# Side-chain recognition at the surface of a Nif11 domain

The target is a Nif11 domain-containing protein from a Bdellovibrionales bacterium, possibly a single domain of it: MESQSQEQNLSPSPFAVQDFYSELATRVSGYNAKLILDMALIEVGFDFTEVSAEEKKLNCDEAKNLCLELIKQGGPAFQVGKNLYHQIQ

The starting design is a helical minibinder of 93 residues: SNRARRRLLEIAKEALEELEEEEEEEEDMSEDEKEIRRVFMEIIRRIIEALEKDKNPSRETLEYYANFLIDILESFGLDKAARKVKQVLKDLQ

This is the structural model for those sequences.
Amino acid sequence: MESQSQEQNLSPSPFAVQDFYSELATRVSGYNAKLILDMALIEVGFDFTEVSAEEKKLNCDEAKNLCLELIKQGGPAFQVGKNLYHQIQ
Amino acid sequence: SNRARRRLLEIAKEALEELEEEEEEEEDMSEDEKEIRRVFMEIIRRIIEALEKDKNPSRETLEYYANFLIDILESFGLDKAARKVKQVLKDLQ
Repeated sequence: MESQSQEQNLSPSPFAVQDFYSELATRVSGYNAKLILDMALIEVGFDFTEVSAEEKKLNCDEAKNLCLELIKQGGPAFQVGKNLYHQIQ
Repeated sequence: SNRARRRLLEIAKEALEELEEEEEEEEDMSEDEKEIRRVFMEIIRRIIEALEKDKNPSRETLEYYANFLIDILESFGLDKAARKVKQVLKDLQ
């Protein structure tokens, strides 16, 4: 397998922040899903100054970083982060 | 309890050592797969550090770490190790 230099992938991902909320909310209450997601968004440094942060579309690097942060939190977030990570290209 | 804490530490350390010995033999992993594997292993290290620092963790804390370990170990296919952690979790309840 040939190795390539790592590049940031700024291409659009298939996900908006709302998609992460929706997946978390299948496992926990809507309030807990929002708390988990807000903590993860803060940890990865997402900008919350926009009016509709939940509609924010994520590029691939942003989506991957959010997935990895959810994985680091464990619990219901772990499975969401792992599953969605494998769907990002 | 302190017994559950020590058992979780033992299982986590053994699993981490096994994973570290195998790390350089996975030639077909993509960079994304390597990254998530590294994150999983770092979480195991953080759990070990937390349990070494907290000599008297609550039952809820032990359950949190045990379930976290189970998730990670199953993701690696280390089902025997995961079953050992499940037994620790059962004994806590």

The site is largely helical. The target presents nonpolar surface at Leu68, Ile71, Phe78 and Tyr85, positive charges at Lys64, Lys72 and Lys82, and a loop through Gly74 and Gly75. The binder meets it with its second and third helices.

All structures and binding outcomes here are predictions from a modelled interface, not measurements. Each mutant carries swaps in the binder and is compared with the reference, the best design so far.

## 1. Positions 40, 68 and 72

The first mutant combines Phe40 to Leu, Phe68 to Leu and Ile72 to Val. All three original side chains rest against the target's Phe78. Computed binding goes down sharply, and no reliable pose emerges. Shrinking them together may leave that ring poorly enclosed, though their separate effects are unknown. The starting design remains the reference.

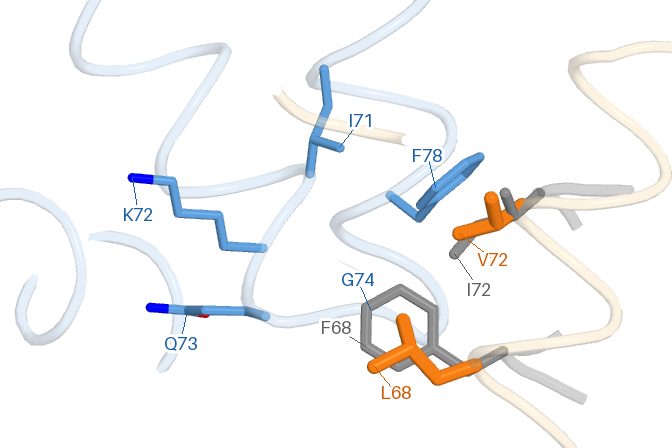
Phe68 to Leu and Ile72 to Val near the target's Gly74 and Phe78, with old side chains gray, new ones orange and target residues blue. These views use one predicted model apiece and draw its polar contacts as dashes; a bond that most other predictions lack is treated as absent in the text.

## 2. Positions 35, 64 and 75

The swaps are Glu35 to Ile, Tyr64 to Pro and Ser75 to Ala. Glu35 lies against the target's Leu68, Tyr64 hydrogen-bonds to its Gln73 backbone, and Ser75 grazes its Phe78 and Lys82. The modelled interface deteriorates severely, leaving the binder's placement uncertain. Proline is a plausible cause, since it interrupts a helix's backbone hydrogen bonds.

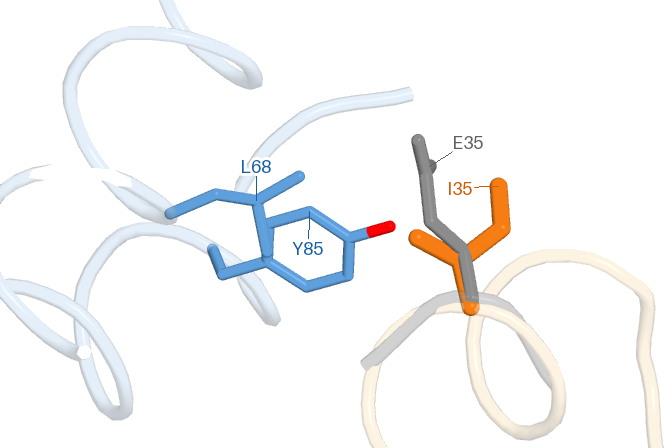
Glu35 to Ile, overlaid on the reference pose, with the target's Leu68 and Tyr85.

## 3. Position 68

Phe68 to Ala removes a ring that spans the target's Gln73, Gly74 and Phe78. This swap alone is predicted to diminish binding greatly, and the complex has no dependable geometry. Glycine leaves the target's backbone exposed to a flat ring, and a methyl group probably cannot cover that surface.

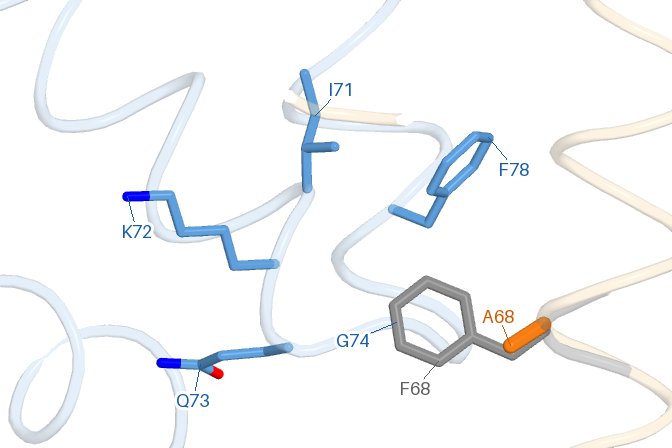
Phe68 to Ala, overlaid on the reference pose, with the target's Gln73, Gly74 and Phe78.

## 4. Positions 10, 36 and 68

Glu10 to Lys, at a position with no lasting target contact, joins Ile36 to Leu and Phe68 to Tyr. Ile36 touches the target's Leu68, Ile71 and Tyr85, while Phe68 covers the glycine loop. Computed binding goes down. Leu36 no longer reaches the target's Ile71, although Tyr68 hydrogen-bonds to that residue's backbone. The binder's Tyr68 and Tyr64 both lose their hold on the target's Gln73, suggesting that accommodating the new hydroxyl shifts the local fit.

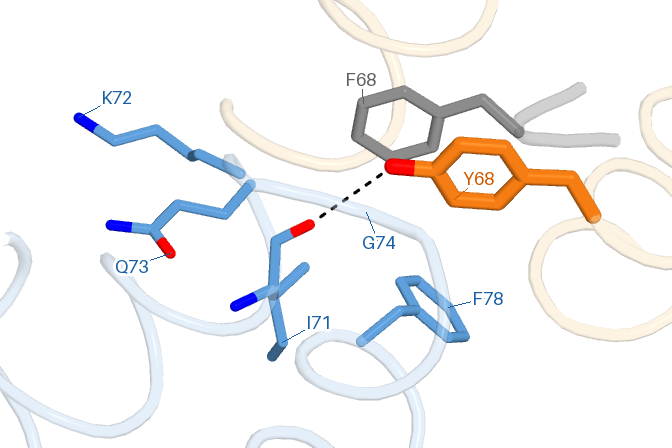
Phe68 to Tyr beside the target's Ile71, Gly74 and Phe78.

## 5. Positions 32, 72 and 75

This mutant carries Asp32 to Gln, Ile72 to Leu and Ser75 to Gln. Asp32 forms a salt bridge with the target's Lys64 and a backbone hydrogen bond with its Tyr85. Ile72 packs against the target's Phe78, which Ser75 only brushes. The modelled interface deteriorates badly, with no trustworthy arrangement. The longer glutamines may crowd their surroundings, or leucine's different branching may fit the ring poorly.

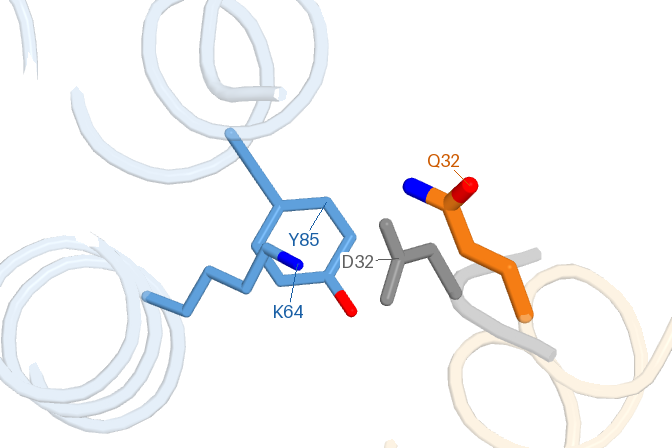
Asp32 to Gln, overlaid on the reference pose, with the target's Lys64 and Tyr85.

## 6. Positions 34, 40 and 68

Lys34 to Arg changes a residue without a persistent target contact, while Phe40 to Leu and Phe68 to Tyr alter two rings beside the target's Phe78. The combination is predicted to diminish binding steeply, and docking becomes uncertain. As in mutant 1, changing both rings at once may unsettle their shared packing.

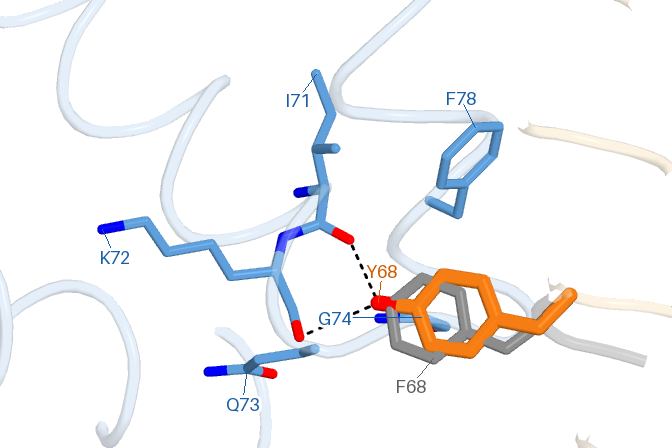
Phe68 to Tyr with the target's Gln73, Gly74 and Phe78.

## 7. Position 31

Glu31 to Arg reverses the charge of a residue that has no regular partner on the target. Computed binding is essentially unchanged. Arginine finds no regular partner either, so charge here appears to matter little. The reference keeps Glu31.

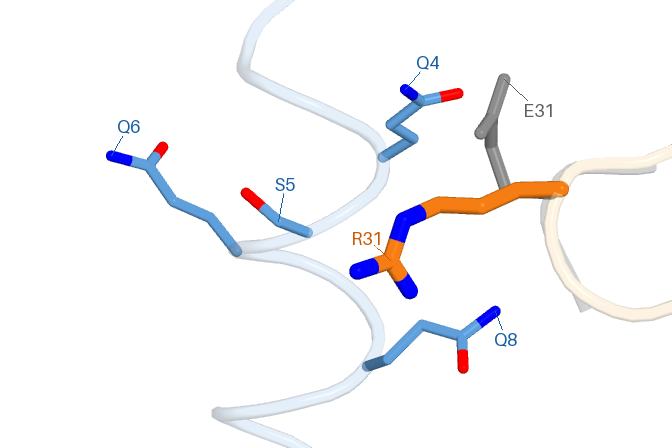
Glu31 to Arg with the target's Gln4, Ser5, Gln6 and Gln8.

## 8. Positions 36, 40 and 68

Ile36 to Val, Phe40 to Trp and Phe68 to Tyr reshape the nonpolar face. Ile36 and Phe40 share the target's Ile71, while Phe40 and Phe68 share its Phe78. Computed binding goes down a long way, and no convincing complex forms. Tryptophan may be too bulky and valine too short, but neither is tested alone.

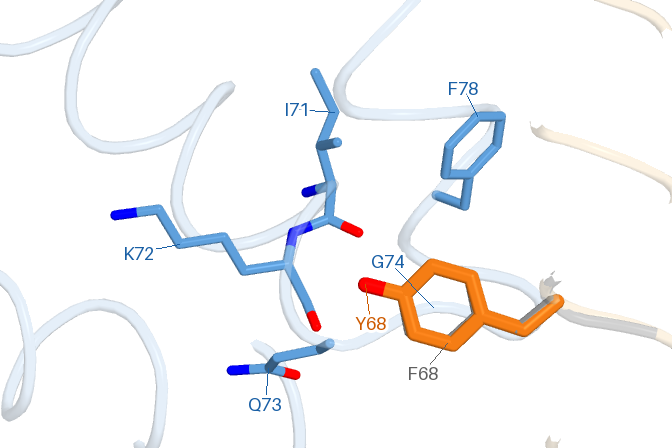
Phe68 to Tyr, overlaid on the reference pose, with the target's Ile71, Gly74 and Phe78.

## 9. Positions 31, 35 and 71

Glu31 to Asp, Glu35 to Asn and Asp71 to Ser shorten three side chains. Glu31 has no steady partner, Glu35 leans on the target's Leu68, and Asp71 on its Phe78. The modelled interface deteriorates. Ser71 still meets Phe78, but Asn35 only skims the target's Leu68 and Tyr85, and the binder's Tyr64 loses its hydrogen bond. Reduced reach at 35 may contribute, as may the removal of negative charge near a lysine-rich site.

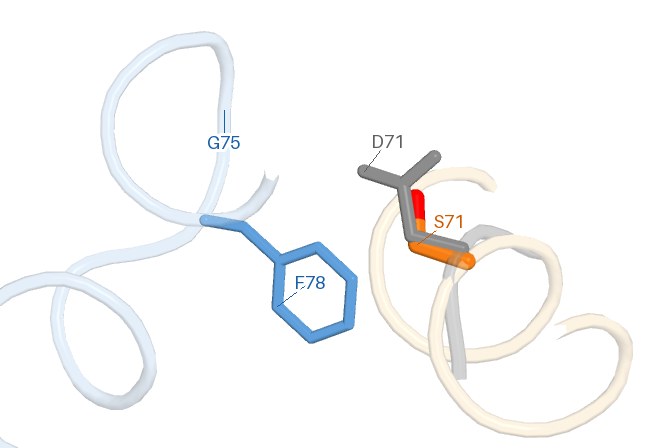
Asp71 to Ser beside the target's Gly75 and Phe78.

## 10. Positions 27, 36 and 72

Here Glu27 to Met accompanies Ile36 to Lys and Ile72 to Val. Glu27 makes no consistent target contact, Ile36 sits among the target's Leu68, Ile71 and Tyr85, and Ile72 meets its Phe78. These swaps are predicted to diminish binding drastically, leaving the pose unresolved. Placing lysine's charge among nonpolar groups is a likely cost.

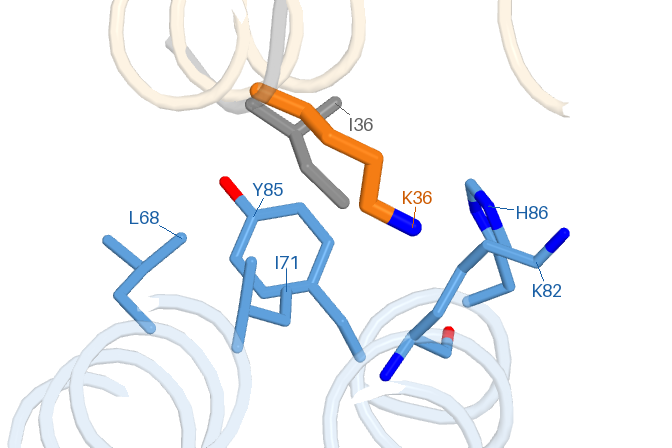
Ile36 to Lys, overlaid on the reference pose, with the target's Leu68, Ile71 and Tyr85.

## 11. Positions 35, 39 and 72

The swaps are Glu35 to Lys, Val39 to Ile and Ile72 to Val. Glu35 and Val39 both touch the target's Leu68, Val39 also reaches its Lys72, and Ile72 abuts its Phe78. Computed binding goes down. Lys35 and Val72 keep the old partners, whereas Ile39 retains only the target's Lys72. Looser packing or repulsion from the target's lysines could be responsible.

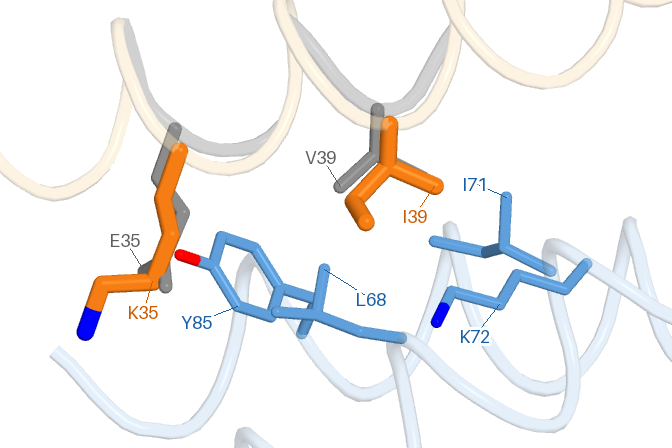
Val39 to Ile and Glu35 to Lys with the target's Leu68 and Lys72.

## 12. Positions 31, 64 and 68

Glu31 to Asp, at a position without steady contacts, comes with Tyr64 to Gly and Phe68 to Tyr, whose original rings both meet the target's Gln73. The modelled interface deteriorates greatly, and the binder's position becomes doubtful. Glycine removes a whole side chain and favors helices poorly, which may compound any cost of Tyr68.

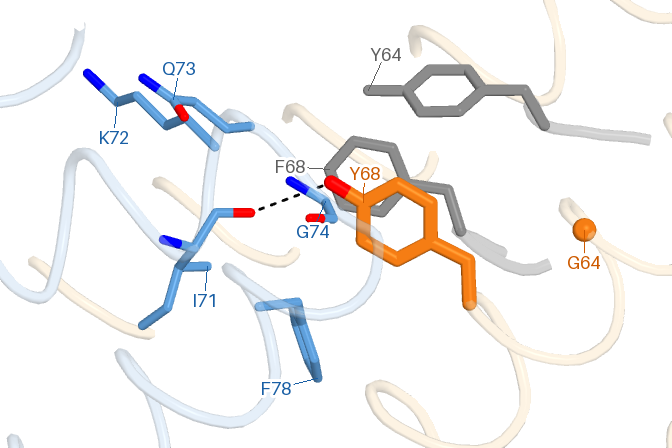
Phe68 to Tyr and Tyr64 to Gly near the target's Gln73, Gly74 and Phe78.

## 13. Positions 32, 47 and 64

This mutant has Asp32 to Glu, Ile47 to Val and Tyr64 to Phe. Asp32 engages the target's Lys64 and Tyr85, Ile47 has no stable target contact, and Tyr64 bonds to the target's Gln73 backbone. Computed binding goes down heavily, without a credible pose. Glutamate preserves the charge but, like glutamine in mutant 5, adds length. That shared feature is suggestive, although both mutants carry other swaps.

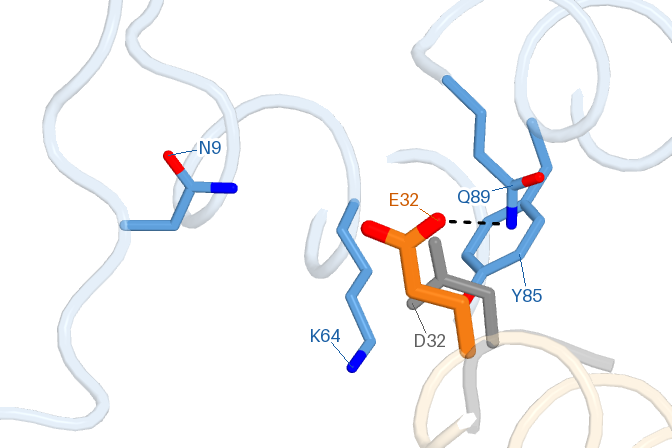
Asp32 to Glu with the target's Lys64, Tyr85 and Gln89.

## 14. Position 75

Ser75 to Tyr puts a large ring where serine lightly contacts the target's Phe78 and Lys82. The swap is predicted to diminish binding substantially. Tyr75 does pack against Lys82, so the contacts alone do not explain the loss. The ring may be too large to let the neighboring surfaces close properly.

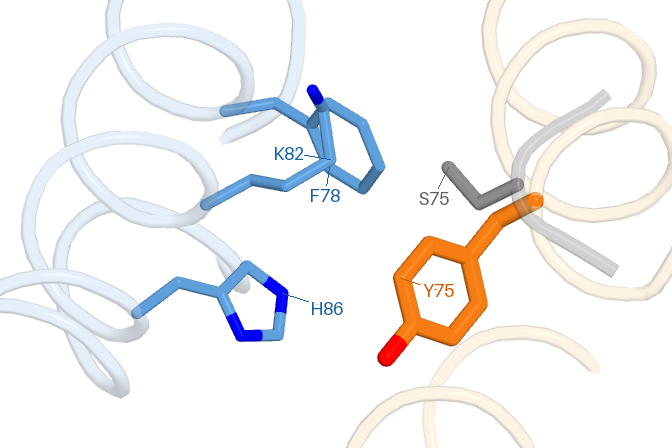
Ser75 to Tyr beside the target's Phe78, Lys82 and His86.

## 15. Positions 35, 64 and 68

Glu35 to Arg replaces a neighbor of the target's Leu68, while Tyr64 to Phe and Phe68 to Leu change the rings that meet its Gln73. The modelled interface deteriorates. Arg35 keeps the packing and adds a hydrogen bond to the target's Asn65, but Phe64 only grazes Gln73. The binder's new Leu68 touches just the target's Phe78, and the uncovered loop plausibly contributes to the decline.

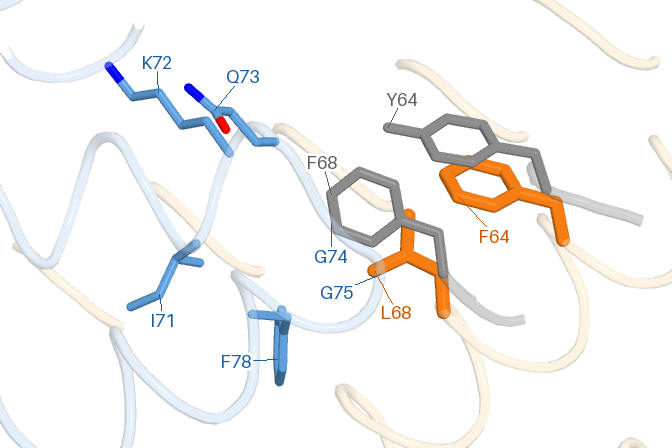
Phe68 to Leu and Tyr64 to Phe near the target's Gln73, Gly74 and Phe78.

## 16. Position 64

Tyr64 to Phe, now alone, removes the hydroxyl from the residue that hydrogen-bonds to the target's Gln73 backbone. Computed binding goes up, and this mutant becomes the reference. Phe64 makes only glancing contact with Gln73, so no new interaction explains the gain. Perhaps the hydrogen bond does not repay the cost of stripping water from the hydroxyl. The losses in mutants 13 and 15 now point toward their other swaps.

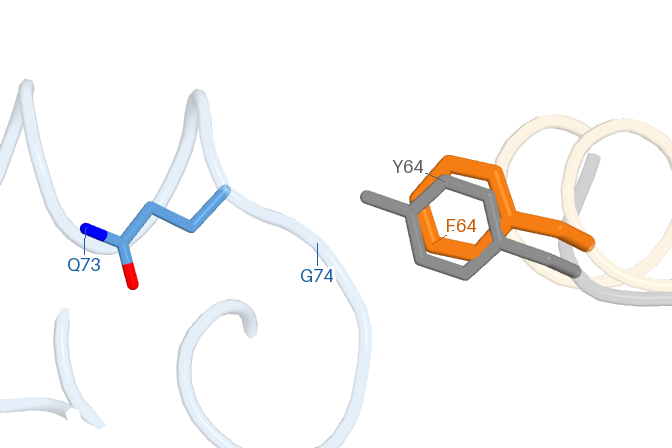
Tyr64 to Phe beside the target's Gln73 and Gly74.

## 17. Positions 28, 31 and 36

Asp28 to Arg and Glu31 to Pro change residues with no steady target contacts, and Ile36 to Leu changes one nestled against the target's Leu68, Ile71 and Tyr85. Together they are predicted to boost binding, and all three enter the reference. Arg28 remains unengaged, Pro31 brushes the target's Glu7, and Leu36 packs only against Tyr85. The binder's Glu35 also loses a hydrogen bond it had to Tyr85.

These contacts do not account for the gain. Proline may suit the beginning of the second helix, where it disrupts little. Leu36 also appears in the poorer mutant 4, so its own contribution is unclear.

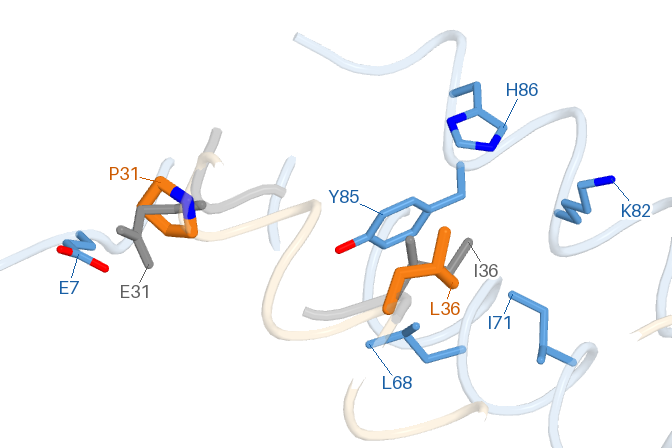
Ile36 to Leu and Glu31 to Pro with the target's Glu7, Leu68, Ile71 and Tyr85.

## 18. Positions 40, 72 and 75

The swaps are Phe40 to Trp, Ile72 to Val and Ser75 to Ile. In the current reference, Phe40 touches the target's Ile71 and Phe78, Ile72 touches its Phe78, and Ser75 hydrogen-bonds to its Lys82. Computed binding goes down markedly, and no pose can be trusted. Added bulk at 40 and 75 may obstruct the approach, and isoleucine offers lysine no polar partner. The reference stands.

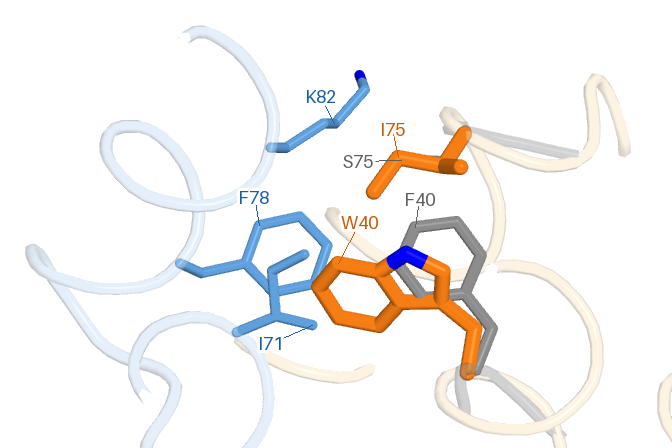
Phe40 to Trp and Ser75 to Ile, overlaid on the reference pose, with the target's Ile71, Phe78 and Lys82.

## 19. Positions 32, 40 and 75

This mutant combines Asp32 to Asn, Phe40 to Leu and Ser75 to Thr. Asp32 pairs with the target's Lys64 and Tyr85, Phe40 lies against its Ile71 and Phe78, and Ser75 bonds to its Lys82. The modelled interface improves, and all three swaps are kept.

Asn32 gives up the salt bridge, keeps the Tyr85 contacts and hydrogen-bonds to the backbone of the target's Ile88 and Gln89. Its amide can donate hydrogen bonds, which a carboxylate cannot, without added length. Leu40 retains the target's Phe78, and Thr75 packs against its Lys82. The binder's Glu35 takes over the salt bridge to Lys64, while its Asp71 gains a hydrogen bond to the target's Gln79.

This polar rearrangement may drive the gain, though no swap is isolated. Unlike mutants 1 and 6, this one pairs Leu40 with an intact Phe68.

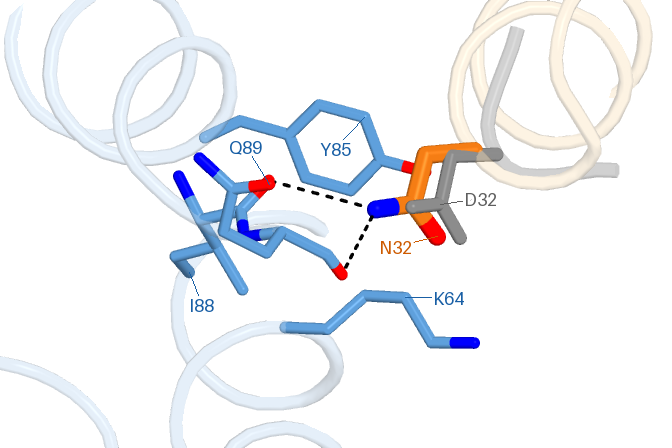
Asp32 to Asn with the target's Lys64, Tyr85, Ile88 and Gln89.

## What the predictions favor

Mutant 19 is the best design overall, with a confidently modelled interface and far better predicted binding than the start. It carries Arg28, Pro31, Asn32, Leu36, Leu40, Phe64 and Thr75.

Its sequence is: SNRARRRLLEIAKEALEELEEEEEEEERMSPNEKELRRVLMEIIRRIIEALEKDKNPSRETLEFYANFLIDILETFGLDKAARKVKQVLKDLQ

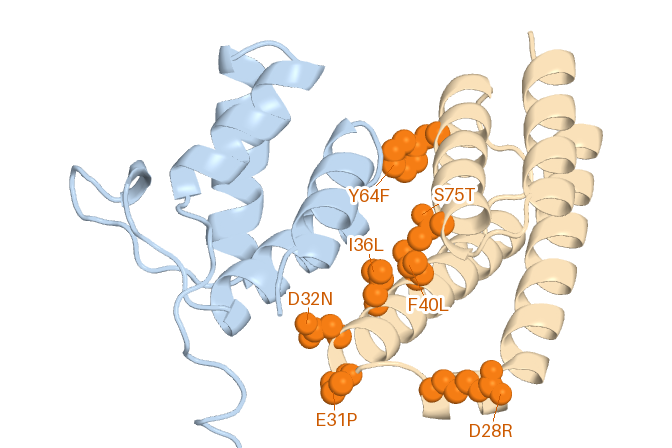
The final complex, with the target pale blue, the binder pale orange and side chains that differ from the start as orange spheres.

The predictions favor a close nonpolar fit around the target's Phe78, supplied by the binder's Phe68, Ile72 and Leu40. Phe68 also covers the target's glycine loop, and every mutant that replaces it fares worse. The same holds for Ile72, though it is never changed alone. Along the second helix, the binder's aliphatic Leu36, Val39 and Ile43 cover the target's Tyr85, Leu68, Ile71 and Lys72.

Around this core, the favored design places a short amide at binder position 32 to reach the target's terminal backbone, glutamate at 35 for its Lys64, and aspartate at 71 for its Gln79. Position 64 prefers phenylalanine to tyrosine, and position 75 suits a small residue such as threonine.

The clearest things to avoid are alanine at binder position 68 and tyrosine at 75. On the weaker evidence of combined swaps, the predictions also disfavor longer side chains at 32, positive charge at 35 or 36, tryptophan at 40, and proline or glycine at 64.